Student: A single cysteine sits in the mostly helical site on our target, an ANTAR domain-containing protein from an unclassified Curtobacterium.

The target sequence is: MSALTPSTQLALRALACQLVISVAKGKEGQDEAQVLMNAVLLGEGPDALAQLAVEAADIARSAFDRHLDRDIWVGALRDEMARCELAGDLEEFDGRL

The starting minibinder is: SEELDELLDLLEEVVETIFDDPEKAAEMLVDYYEKVKDSGSPEVKEILKVGIEVLIAIGEVQGEDDERYKKAAERLKKLL

Modelled complex:
């Protein structure tokens, strides 16, 4: 996982900025985001796609830290994880509710 | 560096542009490539190569439905 050069990582961070911007557009930007991720995979390989995801996550972390205490936004994300798990459990046991 | 900052700003603009006007996006990269091919630092050239490869891939994927993307990809392939 450390085969990528610092220069390539920097290029991937620039592309990750666009990925986040595209996702922020909602449904309209989801196609753009998918095209961008596919292009990184095809053009630079799976290690680069993985690094793109890390860079996008770090961009989100940085934005959260700028505005909120870490324990607050981590807590909000864990609440979201709990909601996803409940939704999945309800679907698995269809008819229980 | 100022050269690196300029390239990163260009990449952001180019990636945004390719979804609306792929031939313009390709032209922007070609123009920058010609500017730095003889004088650019190794870091700038490596980042530029990544950008070119990614935009070629976007152009080939989108070019199945839109010839403008296919033409943009073909233009960019000449730089490699």
């Amino acid at each position: 996982m450390s085969a990528l050069t610092p220069s390539t990582q920097l290029a991937l961070r620039a592309l990750a900025c666009q990925l986040v911007i595209s996702v922020a557009k909602g449904k309209e930007g989801q196609d753009e985001a998918q095209v961008l991720m596919n292009a990184v995979l095809l053009g630079e390989g799976p290690d680069a796609l993985a690094q793109l995801a890390v860079e996008a996550a770090d961009i989100a972390r940085s934005a959260f830290d700028r505005h909120l205490d870490r324990d607050i936004w981590v807590g909000a994300l864990r609440d979201e994880m709990a909601r996803c798990e409940l939704a999945g459990d309800l679907e698995e046991f269809d008819g229980r509710l | 560096s100022e050269e690196l900052d300029e390239l990163l700003d260009l990449l952001e603009e180019v990636v945004e542009t390719i979804f609306d006007d792929p031939e313009k996006a390709a032209e922007m990269l070609v123009d920058y490539y010609e500017k730095v091919k003889d004088s650019g630092s190794p870091e700038v050239k490596e980042i530029l190569k990544v950008g070119i490869e990614v935009l070629i891939a976007i152009g080939e994927v989108q070019g199945e439905d839109d010839e403008r993307y296919k033409k943009a990809a073909e233009r960019l392939k000449k730089l490699l």

How should I read the results of mutating the binder?

Tutor: Every structure, and every gain, loss or tie, is computed rather than measured. Each variant is built on the best design so far, the reference, and compared with it.

Student: Is the predicted effect of p.Glu43Asp/p.Ile47Val/p.Val50Ile on affinity positive, negative or null?

Tutor: About null. In binder helix 3, Asp43 gains a hydrogen bond to target Ser7, while the shorter Val47 loses target Leu10 and binder Glu46 stops packing against Ser7. Ile50 keeps valine's target partners, Thr8, Ala11 and Glu44. Gains and losses may cancel, and the reference stays.

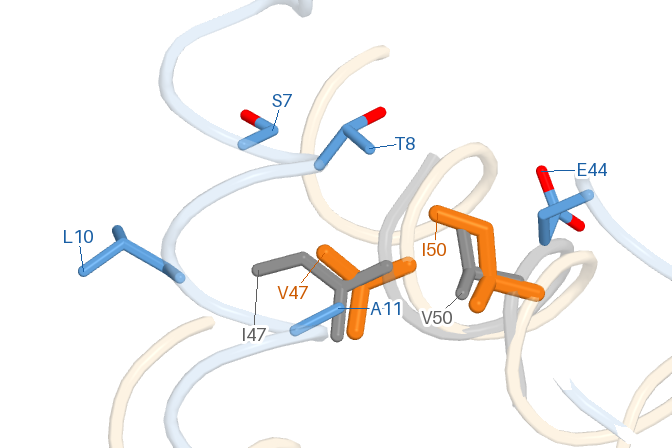
Mutations p.Val50Ile/p.Ile47Val near target Ser7, Thr8, Leu10, Ala11 and Glu44, with old side chains gray, new ones orange and target residues blue. Throughout, dashed lines are the polar contacts of just the one model drawn; the discussion ignores those that don't recur across predictions.

Student: Is p.Glu46Ile expected to be deleterious to binding?

Tutor: Yes, severely. Binder Glu46 hydrogen-bonds to target Thr5 and Thr8, and with isoleucine the complex cannot be modelled reliably. A hydrocarbon side chain presumably leaves those polar groups without a partner.

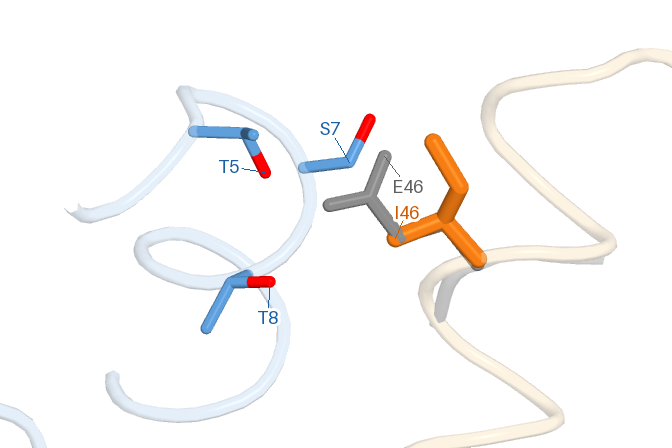
Mutation p.Glu46Ile, overlaid on the reference pose, near target Thr5, Ser7 and Thr8.

Student: Is the p.Leu8Tyr variant a stronger or weaker binder in the model?

Tutor: Far weaker. Binder Leu8, in helix 1, rests against target Leu10. Tyrosine yields no dependable pose, perhaps because its ring is too bulky for this leucine pairing.

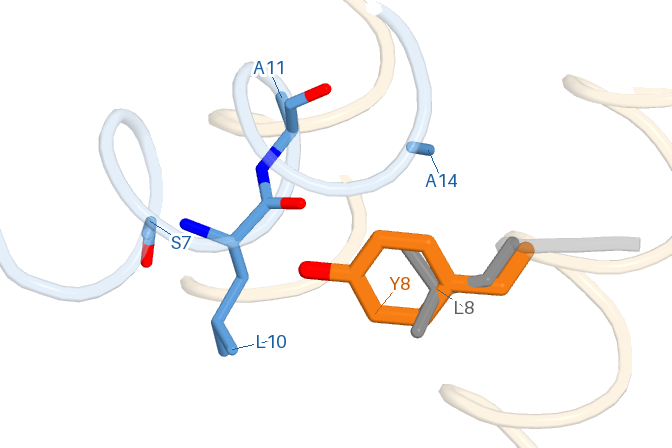
Mutation p.Leu8Tyr near target Ser7, Leu10, Ala11 and Ala14.

Student: What is the computed effect of p.Ile47Met/p.Gln62Tyr?

Tutor: Strongly negative. Binder Ile47 covers target Ser7, Leu10 and Ala11, while binder Gln62 touches target Val35. The variant's placement is uncertain, so I cannot tell whether the flexible methionine or the large tyrosine is responsible.

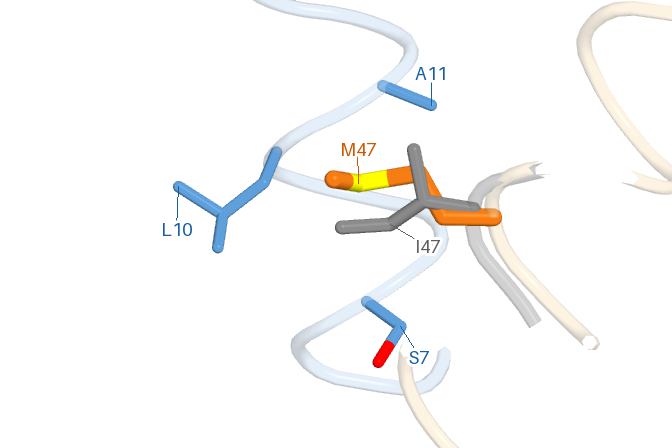
Mutation p.Ile47Met near target Ser7, Leu10 and Ala11.

Student: Does p.Phe19Tyr/p.Glu46Asn harm predicted binding?

Tutor: Yes, greatly. In the reference, Phe19 of helix 1 lies against target Glu32 and Val35, and Glu46 bonds to the two target threonines. Adding a hydroxyl to one and shortening the other leaves no trustworthy pose, and this pair cannot separate the causes.

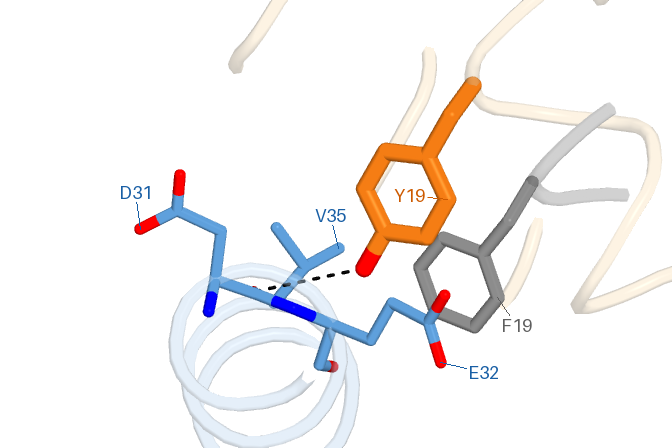
Mutation p.Phe19Tyr near target Asp31, Glu32 and Val35.

Student: Is p.Phe19Tyr/p.Gln62Arg predicted to bind more strongly or more weakly?

Tutor: Much more weakly. Both original side chains touch target Val35, and with more polar replacements the model finds no convincing arrangement. Tyr19 recurring makes it a suspect, though it again has company.

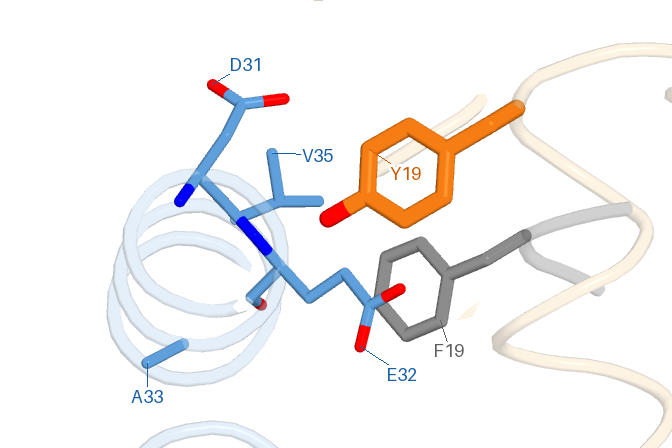
Mutation p.Phe19Tyr near target Asp31, Glu32, Ala33 and Val35.

Student: Is the modelled effect of p.Phe19Leu positive, negative or null?

Tutor: Heavily negative, with no reliable docking. Leucine is still hydrophobic, so I infer that the surface of target Glu32 and Val35 suits the broad, flat ring in particular.

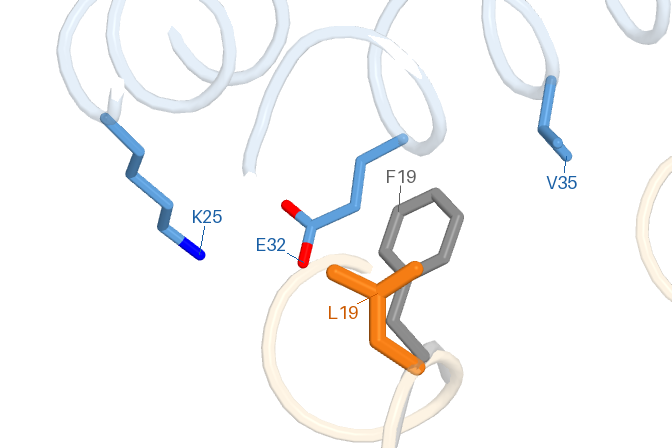
Mutation p.Phe19Leu, overlaid on the reference pose, near target Lys25, Glu32 and Val35.

Student: Is p.Ala57Lys deleterious in the prediction?

Tutor: No, it is advantageous, and this variant becomes the reference. Binder Ala57, in helix 3, reaches only target Ala39, whereas lysine also reaches Leu42 and Gly43. Its long hydrocarbon stem probably covers more surface while its charged tip stays in water.

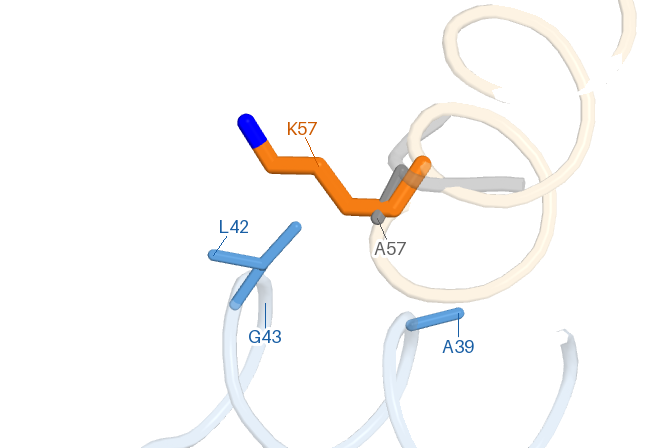
Mutation p.Ala57Lys near target Ala39, Leu42 and Gly43.

Student: Is p.Leu10Val/p.Lys57Ala a stronger or weaker predicted binder than that?

Tutor: Weaker, so Lys57 stays. Alanine gives up target Leu42 and Gly43, and binder Glu12 loses target Ala14. Binder position 10 has no lasting target contact with either residue, so losing lysine is the likelier cause, although valine could act indirectly.

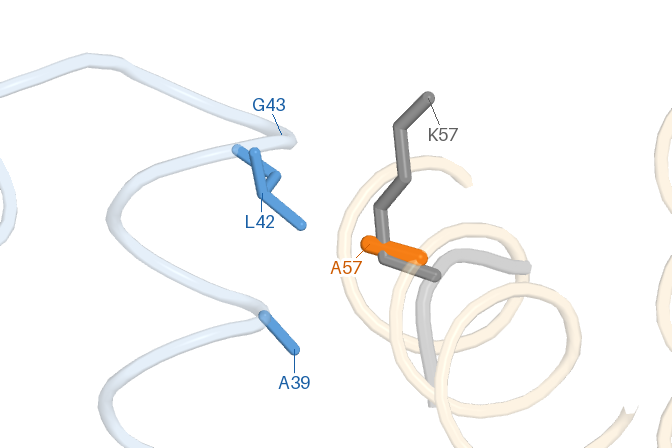
Mutation p.Lys57Ala near target Ala39, Leu42 and Gly43.

Student: What effect is p.Phe19Ile expected to have on affinity?

Tutor: A large negative one. No credible pose remains to replace the ring's contacts with target Glu32 and Val35. Like leucine, isoleucine seems to offer hydrophobicity in an unsuitable shape.

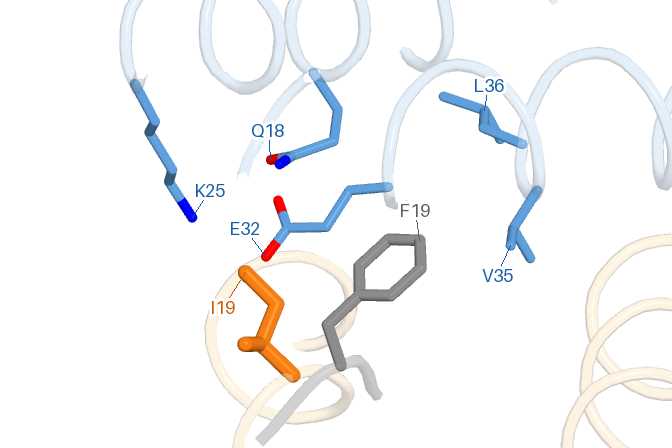
Mutation p.Phe19Ile, overlaid on the reference pose, near target Gln18, Lys25, Glu32, Val35 and Leu36.

Student: Is p.Val15Ala/p.Glu46Asn deleterious to modelled binding?

Tutor: No, it helps, and both mutations enter the reference. Asn46 hydrogen-bonds to target Ser7 and Thr8 instead of Thr5 and Thr8, keeping the polar role isoleucine cannot fill. Binder Ala15 loses target Leu15 but keeps Gln18. Binder Glu16 gains a backbone hydrogen bond with Gln18, and binder Val54 picks up target Ala39.

The smaller alanine may let the helices settle closer, but neither mutation can take sole credit. Since Asn46 is tolerated here, Tyr19 looks more responsible for their earlier joint loss.

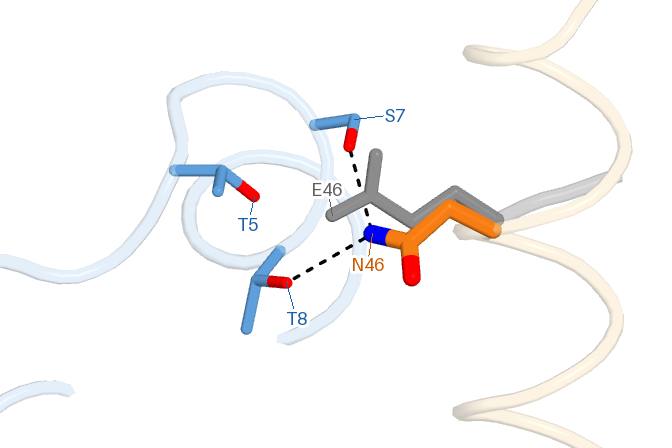
Mutation p.Glu46Asn near target Thr5, Ser7 and Thr8.

Student: Does p.Glu16Gln/p.Phe19Tyr/p.Gln62Gly make a stronger or weaker binder in the model?

Tutor: Far weaker, and its position on the target is unresolved. The mutations alter Glu16, which meets target Gln18, and two residues touching target Val35. Glycine can also loosen a helix. Tyr19 is again suspect, but not isolated.

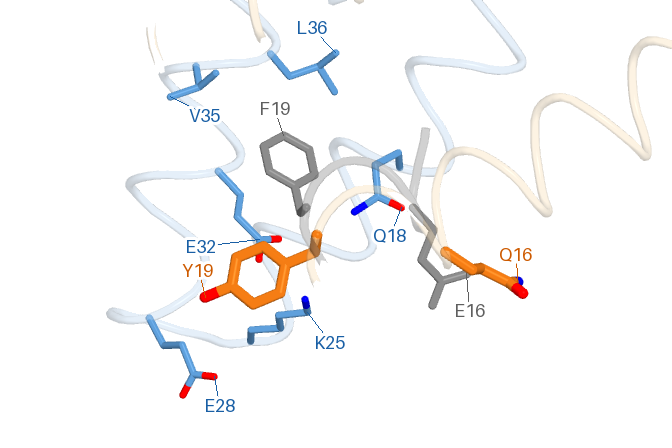
Mutations p.Phe19Tyr/p.Glu16Gln, overlaid on the reference pose, near target Gln18, Lys25, Glu28, Glu32, Val35 and Leu36.

Student: Is the computed effect of p.Leu8Trp/p.Ala15Glu positive, negative or null?

Tutor: Sharply negative, without a dependable pose. Tryptophan may crowd target Leu10, as tyrosine might, and glutamate puts bulk and charge where alanine meets target Gln18. Either could suffice.

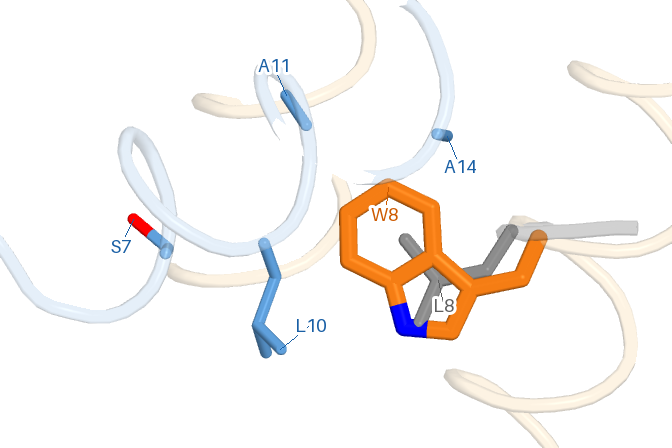
Mutation p.Leu8Trp, overlaid on the reference pose, near target Ser7, Leu10, Ala11 and Ala14.

Student: Is p.Phe19Lys predicted to be deleterious?

Tutor: Yes, very. Lysine could in principle pair with target Glu32, but no well-defined complex emerges. Opposite charge apparently cannot replace the ring's packing there and against Val35.

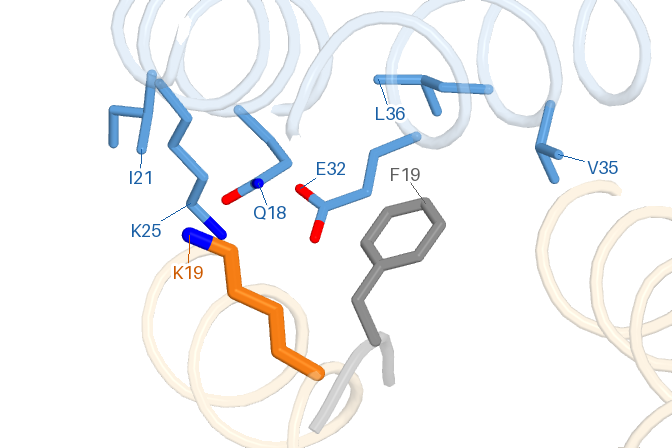
Mutation p.Phe19Lys, overlaid on the reference pose, near target Gln18, Ile21, Lys25, Glu32, Val35 and Leu36.

Student: Should we expect stronger or weaker binding from p.Phe19His/p.Glu43Asp/p.Ile47Met?

Tutor: Much weaker, with the docking uncertain. Histidine offers target Glu32 and Val35 a smaller, polar ring, and the other two mutations alter residues touching target Ser7. Asp43 appears in the neutral variant, which points toward His19 or Met47 without settling the matter.

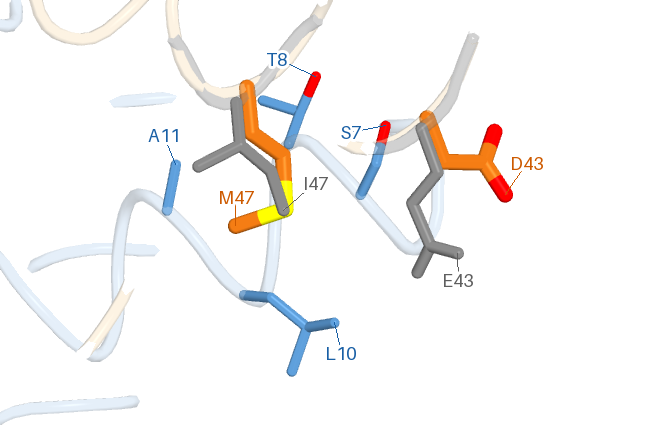
Mutations p.Ile47Met/p.Glu43Asp, overlaid on the reference pose, near target Ser7, Thr8, Leu10 and Ala11.

Student: What is the predicted effect of p.Leu4Val/p.Ile58Leu/p.Val61Gln?

Tutor: Positive, so all three are kept. In binder helix 3, Gln61 replaces valine's packing against target Val35 with a hydrogen bond to its backbone. Leu58 keeps Val35 and trades target Ala39 for Leu36. In helix 1, Val4 only grazes target Leu10, which leucine packs against. The new bond and repacking plausibly outweigh that loss, but their shares are unknown.

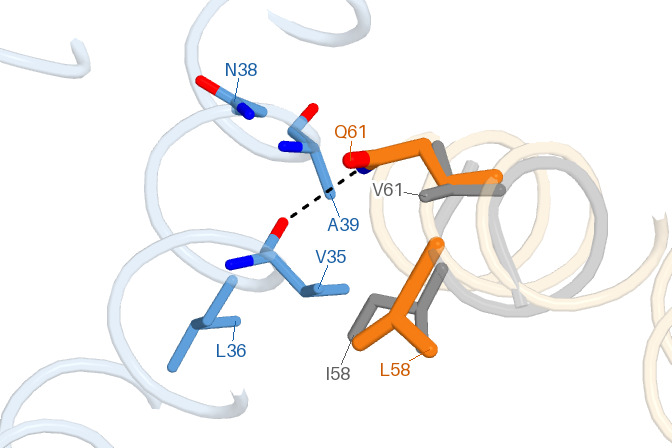
Mutations p.Ile58Leu/p.Val61Gln near target Val35, Leu36, Asn38 and Ala39.

Student: Which design is best overall?

Tutor: This last one, p.Leu4Val/p.Val15Ala/p.Glu46Asn/p.Ala57Lys/p.Ile58Leu/p.Val61Gln. It is predicted to bind far better than the start, with a confidently modelled interface.

Its sequence is: SEEVDELLDLLEEVAETIFDDPEKAAEMLVDYYEKVKDSGSPEVKNILKVGIEVLIKLGEQQGEDDERYKKAAERLKKLL

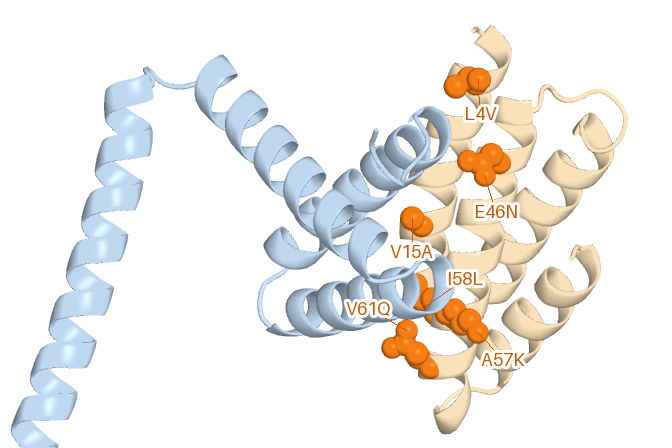
The final complex, with the target pale blue, the binder pale orange and side chains that differ from the start as orange spheres.

Student: So what does this target want from a binder?

Tutor: The predictions favor phenylalanine at binder position 19, against target Glu32 and Val35, and leucine at 8, against target Leu10. Between the helices, aliphatic binder residues Leu11, Ile47, Val50, Val54 and Leu58 cover a largely hydrophobic target surface including Ala11, Leu15, Val35, Leu36, Ala39 and Val40.

They also favor a hydrogen-bonding side chain at 46, facing target Ser7 and Thr8, and lysine's long reach at 57, toward target Leu42 and Gly43. Small Ala15 beside target Gln18 and polar Gln61 at the Val35 backbone look helpful, though only tested in combinations.

They disfavor replacing Phe19, putting aromatic bulk at 8 or making 46 hydrophobic. Methionine at 47 is doubtful too, but never tested alone.